# Reshaping a nanobody against an antitoxin

The target, an antitoxin: MEKPEVLWTRIEVNPRIMLGKPVIRGTRIPVELILRKLSEGATEEMLLEAYPHLTREDIRAALAFAAALLANEESLTL

The starting binder, a nanobody (VHH): QVQLQESGGGLVQPGGSLRLSCAASGTIFRINAFGWYRQAPGKERELVASITNFGEKDYAESVEGRFTISRDNVKNTLYLQMNSLKPEDTAMYYCRDFLWGSWGQGTQVTVSS

Modelled complex:
């Protein structure tokens, strides 16, 4: 199992790409898109087929990144 | 809540240098990206420099070659090294994080003869 820091090396935040939305590094695939497709019932295999540059580790990184972001958002309610 | 605190502004002569700092808290610094903006009197706030979570930098044409943005992921601090300052660089300088879109309160830079 990869450590969280290693997973996050796959996620880029760059204002010149999708206005700073987190994307899979080296692509314009937003973390949001991956999460949305999974919530709509897409499987990991379907995503890998639809997006040839995407890896299984990238999908897991998107999930880990979203989890980290939500944890930070909860602390901000204080 | 993301909190951003700028410091390092001041009065400087043309050709001089200043180093701005922005201390960040309330966010996981290393996954975030940041920018320095400035606002001169009577003008819109403009992006001056940005740095990604991987350290890739971008600059407005008006400051390229003179300003350097950097980050220290250990100290959770963003920097702007400003060299060869000109009167037109006079502005309030703000840092901003891109994940949450928060702003600091700003630090004044005044370049006058």
């Amino acid at each position: 199992m990869e450590k969280p820091e290693v997973l996050w090396t796959r996620i880029e935040v760059n204002p010149r790409i999708m206005l700073g939305k987190p994307v899979i590094r080296g692509t314009r695939i937003p973390v949001e898109l991956i999460l949305r497709k999974l919530s709509e019932g897409a499987t990991e295999e379907m995503l890998l087929e639809a997006y040839p540059h995407l890896t299984r580790e990238d999908i897991r990184a998107a999930l880990a990144f979203a989890a980290a972001l939500l944890a930070n958002e909860e602390s901000l309610t204080l | 809540q993301v909190q951003l605190q700028e410091s390092g502004g001041g009065l400087v002569q043309p050709g001089g240098s200043l180093r701005l700092s922005c201390a960040a808290s309330g966010t996981i610094f290393r996954i975030n990206a940041f920018g320095w903006y400035r606002q001169a009197p009577g003008k819109e706030r403009e992006l001056v420099a940005s740095i990604t979570n991987f350290g890739e930098k971008d600059y407005a044409e008006s400051v390229e070659g003179r300003f350097t943005i950097s980050r220290d992921n250990v100290k959770n601090t963003l920097y702007l090294q400003m060299n060869s300052l000109k009167p037109e660089d006079t502005a309030m300088y703000y840092c901003r994080d891109f994940l949450w879109g928060s702003w600091g309160q700003g630090t004044q830079v005044t370049v006058s003869s």

The target site combines a largely hydrophobic helical surface, including Trp8, Phe65, Ala68 and Leu69, with a loop running from Ile11 to Arg25. Numbering is sequential along each chain, not by an antibody scheme. All structures and binding effects here are computed, not measured in a laboratory.

## 1. Gly26 to Met, Phe98 to Leu, Trp100 to Gly

In the binder's CDR3, Phe98 rests on target Pro15, and Trp100 on target Glu73 and Leu76. Binder Gly26 grazes target Asn72. What happens when both rings go and the glycine grows?

Result: Predicted affinity is lower, so the starting design remains the current lead. No reliable pose emerges, though lost aromatic contact is a plausible cause.

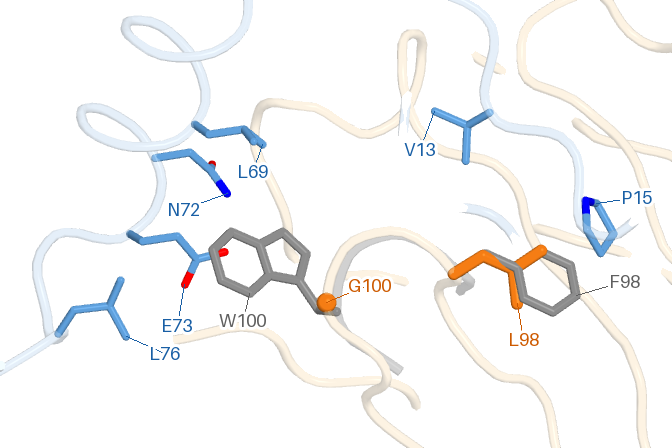
Phe98 to Leu and Trp100 to Gly (old side chains gray, new orange), with target Pro15, Glu73 and Leu76 in blue. Here and below, any dashes link polar atoms that lie close in one sampled model; the description keeps to bonds found in a majority of the models.

## 2. Ala33 to Ile, Phe54 to Met, Phe98 to Trp

Binder Phe54, in CDR2, lies against target Thr9, Ile11, Glu12 and Arg25, while binder Ala33 and Phe98 meet target Val13 and Pro15. How does the loop receive a flexible methionine and two larger side chains?

Result: This variant is a much poorer predicted binder and cannot be placed confidently. Crowding or the missing ring at 54 could be responsible.

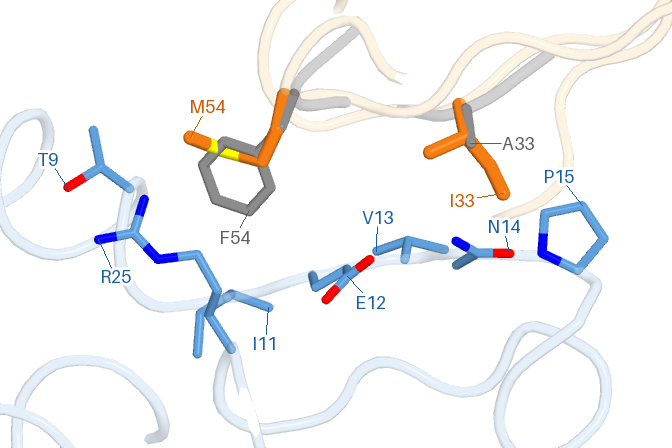
Phe54 to Met and Ala33 to Ile, beside target Ile11, Val13 and Arg25.

## 3. Thr27 to Asn, Thr52 to Arg, Phe54 to Leu

Binder Thr27 skims target Asn72, Thr52 contacts target Asn14, and Phe54 covers the patch around target Ile11. How do these mutations fare together?

Result: Predicted affinity is far lower, and the pose is uncertain. Arginine may be too long here, and leucine lacks phenylalanine's flat face.

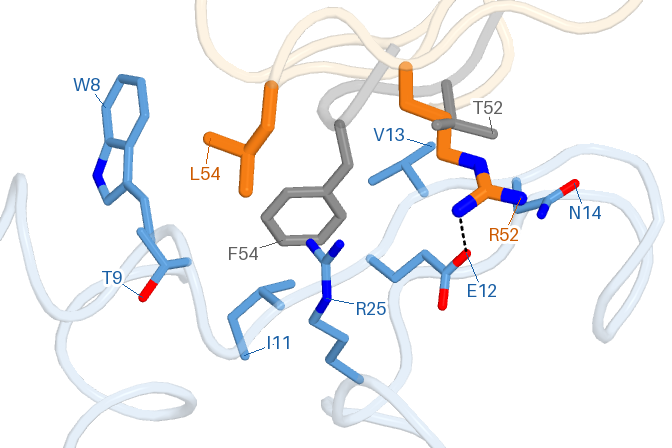
Phe54 to Leu and Thr52 to Arg, near target Ile11, Asn14 and Arg25.

## 4. Ile28 to Val, Ser50 to Ala, Leu99 to Ile

Binder Ile28 touches target Trp8 and Ala68, Ser50 brushes target Pro15, and Leu99 sits among target Val13, Pro22 and Phe65. Do conservative mutations matter here?

Result: Predicted affinity is about the same, and the variant is not kept. Val28 meets target Asn72, Ala50 stays marginal, and Ile99 trades target Pro22 for Leu69, perhaps an even exchange.

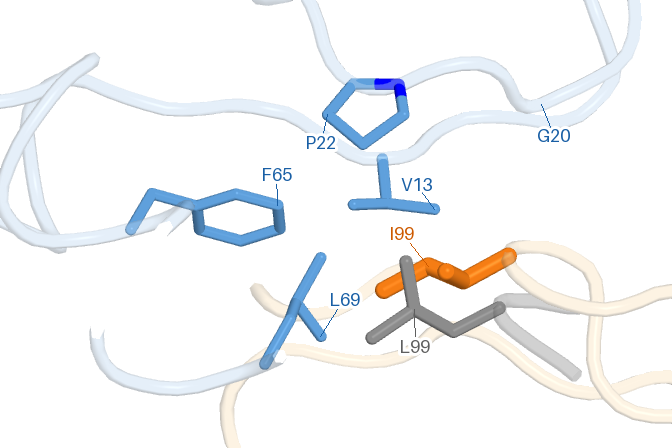
Leu99 to Ile, among target Val13, Pro22, Phe65 and Leu69.

## 5. Ile31 to Leu

Binder Ile31, in CDR1, leans on target Trp8 and Phe65. What does moving one methyl branch do?

Result: The variant is expected to be a stronger binder and becomes the current lead. Leu31 keeps both partners, and its shape may suit their rings better. Binder Asn53 gains a backbone-to-backbone hydrogen bond with target Val13, while binder Ile28 leaves target Trp8.

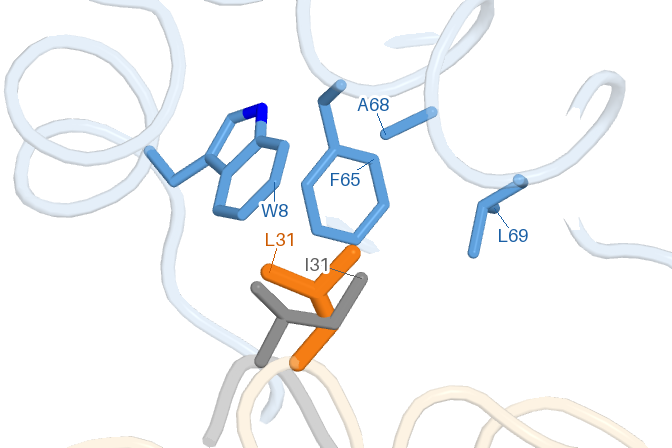
Ile31 to Leu, beside target Trp8 and Phe65.

## 6. Ile28 to Leu, Arg30 to Lys, Phe98 to Leu

Binder Ile28 now touches target Ala68 and Asn72, Arg30 lies along target Trp8, and Phe98 meets target Pro15. What if shapes change while charges stay?

Result: The combination is computed to be unfavorable. Leu28 adds target Leu69 and Leu98 adds target Val13, but Lys30 scarcely reaches the target. Binder Asn53 loses its new hydrogen bond and Leu99 loses target Pro22, losses that may outweigh the additions.

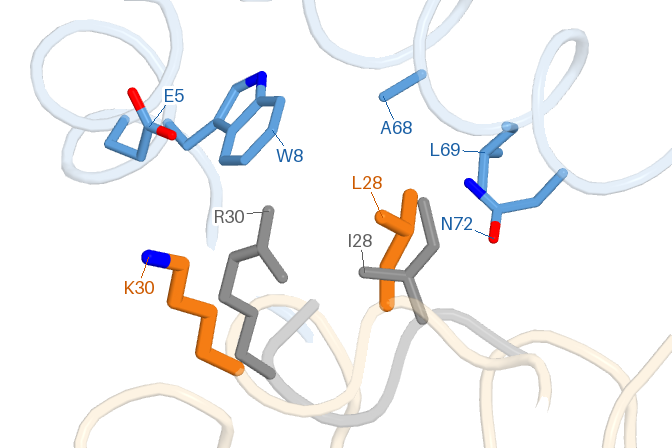
Ile28 to Leu and Arg30 to Lys, near target Glu5, Trp8 and Leu69.

## 7. Leu31 to Ile, Phe54 to Tyr, Phe98 to Trp

Binder Leu31 contacts target Trp8 and Phe65, and both binder phenylalanines lie on the target loop. What follows from restoring isoleucine and enlarging both aromatics?

Result: This is expected to be a much weaker binder, with no dependable pose. The reversion undoes an earlier gain, and the larger aromatics may add strain.

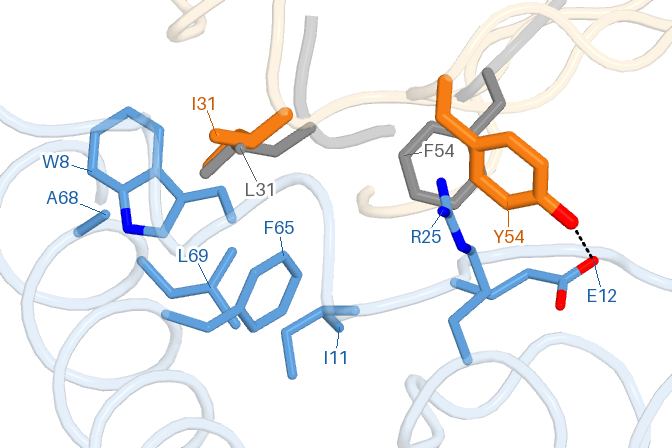
Phe54 to Tyr and Leu31 to Ile, with target Trp8, Ile11, Arg25 and Phe65.

## 8. Gly26 to Ala, Asn53 to Leu, Phe54 to Leu

Binder Asn53 hydrogen-bonds to the backbone of target Ile11 and Val13, beside the patch under binder Phe54. Binder Gly26 just reaches target Glu74. How do an alanine and two leucines compare?

Result: Predicted affinity is much lower, and the placement is unresolved. Leucine's side chain cannot form hydrogen bonds, so target backbone groups may go unsatisfied.

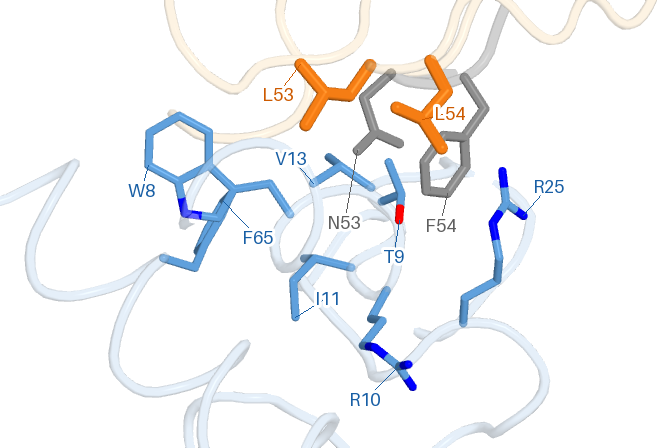
Asn53 to Leu and Phe54 to Leu, near target Ile11, Val13 and Arg25.

## 9. Ile28 to Leu

Binder Ile28 rests against target Ala68 and Asn72. What does leucine do on its own?

Result: Predicted affinity is essentially unchanged, and the current lead stays. Leu28 exchanges target Ala68 for Leu69. Binder Thr27 gains a hydrogen bond to target Asn72, possibly offsetting the lost backbone-to-backbone bond at binder Asn53.

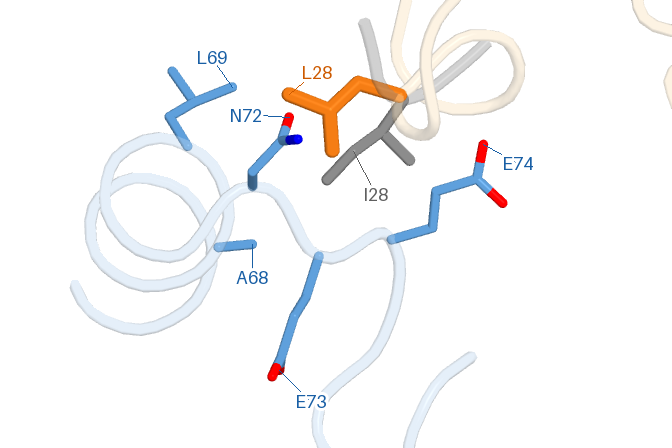
Ile28 to Leu, with target Ala68, Leu69 and Asn72.

## 10. Ile28 to Leu, Glu56 to Asp, Lys57 to Thr

Binder Ile28 still meets target Ala68 and Asn72, Glu56 sits near the like-charged target Glu12, and Lys57 has no lasting partner. Do two CDR2 mutations change the picture?

Result: This is a better predicted binder, and all three mutations carry forward. Leu28 touches target Ala68, Leu69 and Asn72, Asp56 remains near target Glu12, and Thr57 stays unengaged. Binder Asn53 loses its backbone-to-backbone bond. Since Leu28 alone is neutral, the CDR2 pair probably contributes, but the contacts do not show how.

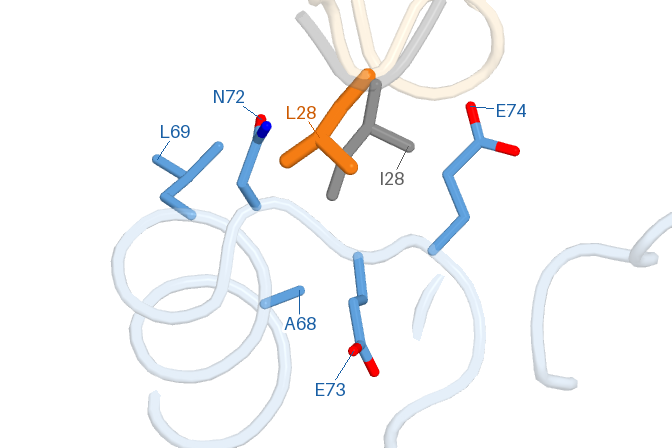
Ile28 to Leu, beside target Ala68, Leu69, Asn72 and Glu73.

## 11. Thr52 to Ser, Phe98 to Tyr, Gly101 to Asn

Binder Thr52 and Phe98 contact target Asn14 and Pro15, respectively, while binder Gly101 has no consistent partner. What comes of removing a methyl and adding a hydroxyl and an amide?

Result: Predicted affinity is higher, making this the current lead. Ser52 and Tyr98 keep those partners, and Asn101 finds none. Binder Ala33 gains target Pro15 and Asn53 regains its backbone bond, although Leu99 loses target Pro22. The loop may seat better, but no single mutation can be credited.

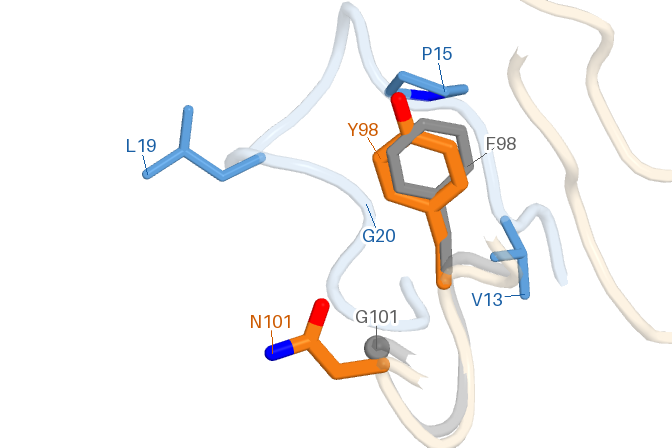
Phe98 to Tyr and Gly101 to Asn, with target Val13, Pro15 and Leu19.

## 12. Arg30 to Tyr, Asp58 to Asn, Leu99 to Asp

Binder Arg30 now only grazes target Glu5, Asp58 forms a salt bridge with target Arg16, and Leu99 contacts target Val13 and Phe65. How does redistributing charge play out?

Result: It is computed to be strongly unfavorable, with no trustworthy pose. Likely costs are the missing salt bridge and a carboxylate facing hydrophobic residues.

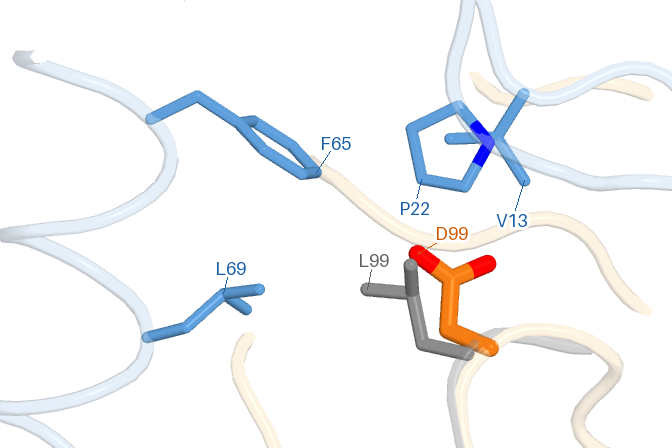
Leu99 to Asp, overlaid on the earlier design's pose, with target Val13 and Phe65.

## 13. Leu28 to His, Arg30 to His, Phe54 to Lys

Binder Leu28 lies on target Ala68, Leu69 and Asn72, Arg30 skims target Glu5, and Phe54 spans the patch between target Thr9 and Arg25. How do two histidines and a lysine serve?

Result: They are expected to reduce affinity. His28 and Lys54 hydrogen-bond to the backbones of target Ala68 and Thr9, and His30 meets target Trp8. However, Lys54 gives up the ring's packing and approaches the positive target Arg25, which probably costs more.

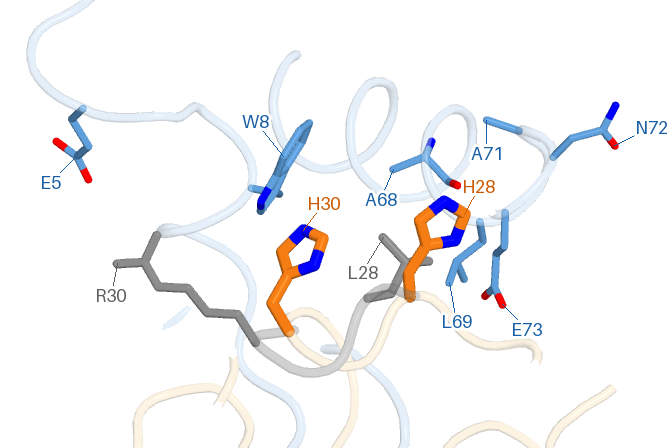
Leu28 to His and Arg30 to His, near target Trp8, Ala68 and Asn72.

## 14. Leu28 to Ile, Ala33 to Arg, Ser50 to Val

Binder Ala33 and Ser50 both touch target Pro15, with Ala33 also on target Val13. Binder Leu28 meets the helix around target Leu69. What do larger residues at the loop and an isomer at the helix bring?

Result: The variant is a far poorer predicted binder, without a settled pose. Isoleucine at 28 is tolerated earlier, so crowding at 33 or 50 seems likelier to blame.

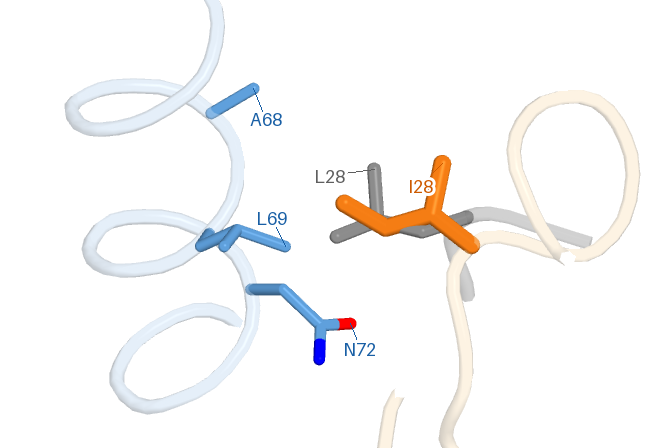
Leu28 to Ile, overlaid on the earlier design's pose, with target Ala68, Leu69 and Asn72.

## 15. Phe54 to Lys, Asp58 to Gln, Tyr98 to Val

Binder Phe54 covers target Ile11 and its neighbors, Asp58 pairs with target Arg16, and Tyr98 rests on target Pro15. What if all three loop contacts change?

Result: Predicted affinity is much lower. Lys54 again bonds to target Thr9 but sits near target Arg25, Gln58 replaces the salt bridge with a hydrogen bond, and Val98 adds target Val13 and Gly20. Binder Ala33 and Ser50 lose target Pro15. Poorer charge pairing and lost packing plausibly combine.

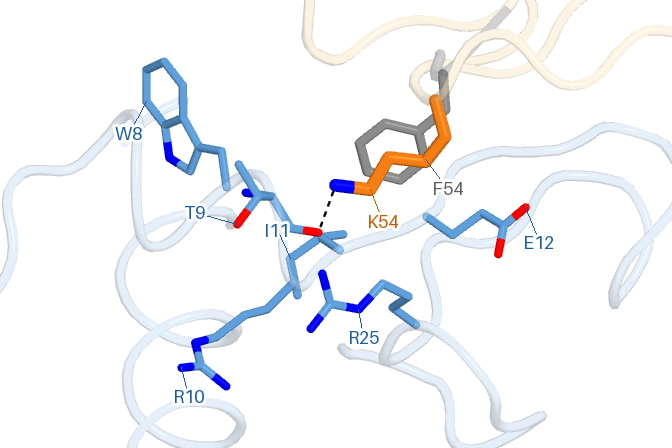
Phe54 to Lys, near target Thr9, Ile11 and Arg25.

## 16. Leu31 to Ala, Phe54 to Trp, Leu99 to Lys

Binder Leu31 and Leu99 share target Phe65, while binder Phe54 lies by target Ile11. What happens when one leucine shrinks, the other gains a charge, and the ring grows?

Result: The variant is expected to be a far weaker binder, and its pose is uncertain. Alanine may leave a cavity, lysine may bury a charge, and tryptophan may not fit.

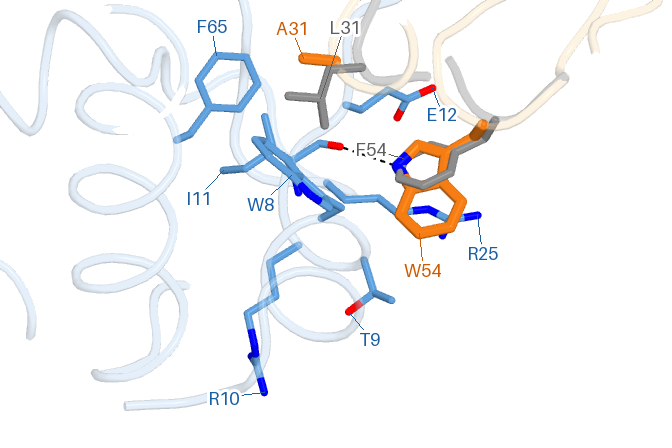
Phe54 to Trp and Leu31 to Ala, with target Trp8, Ile11 and Phe65.

## 17. Ser52 to Ile

Binder Ser52 touches target Asn14. How does a larger, hydrophobic side chain fare?

Result: This single mutation is expected to reduce affinity sharply. Ile52 adds target Glu12, but binder Asn53 loses that contact, and binder Ala33 and Ser50 lose target Pro15. The extra bulk probably props the surfaces apart.

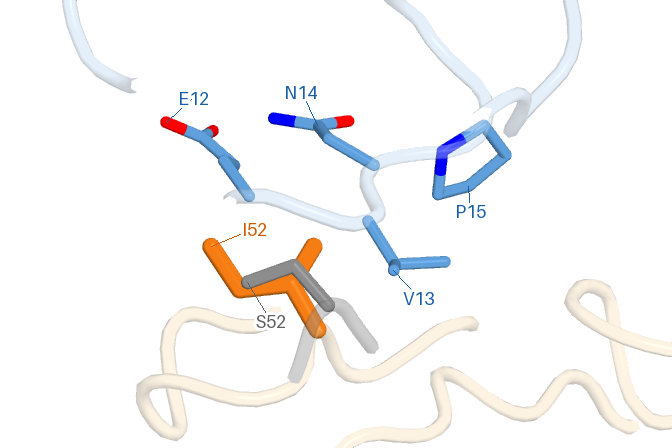
Ser52 to Ile, beside target Glu12, Asn14 and Pro15.

## What does this target want from a binder?

The best design is variant 11: QVQLQESGGGLVQPGGSLRLSCAASGTLFRLNAFGWYRQAPGKERELVASISNFGDTDYAESVEGRFTISRDNVKNTLYLQMNSLKPEDTAMYYCRDYLWNSWGQGTQVTVSS

It carries Ile28 to Leu, Ile31 to Leu, Thr52 to Ser, Glu56 to Asp, Lys57 to Thr, Phe98 to Tyr and Gly101 to Asn. It is a far better predicted binder than the start, with a moderately confident modelled interface.

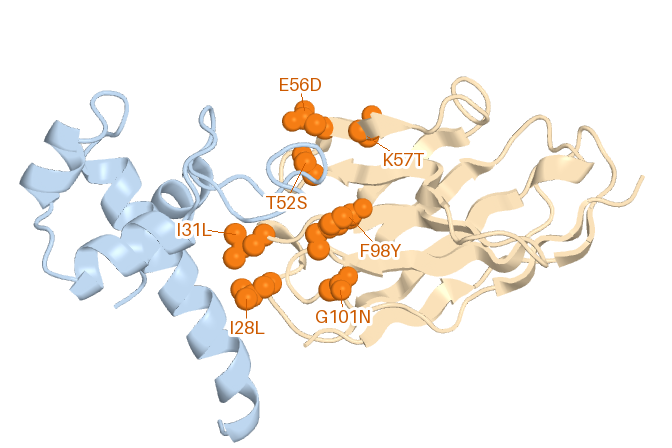
The whole final complex, with the target pale blue, the binder pale orange and side chains that differ from the start as orange spheres.

At the target's helices, the predictions favor aliphatic binder residues: leucine at 31 against target Trp8 and Phe65, and leucine or isoleucine at 28 and 99.

Along the target's loop, they favor binder Asn53 for backbone hydrogen bonds, Phe54 for flat packing, Asp58 opposite target Arg16, and tyrosine or phenylalanine at 98 on target Pro15. Small side chains at binder positions 33, 50 and 52 appear to let the surfaces close.

The predictions argue against bulk at those small positions, most directly at 52. They also discourage charge at 99, neutralizing Asp58 and replacing Phe54, although those warnings rest on variants with several mutations at once.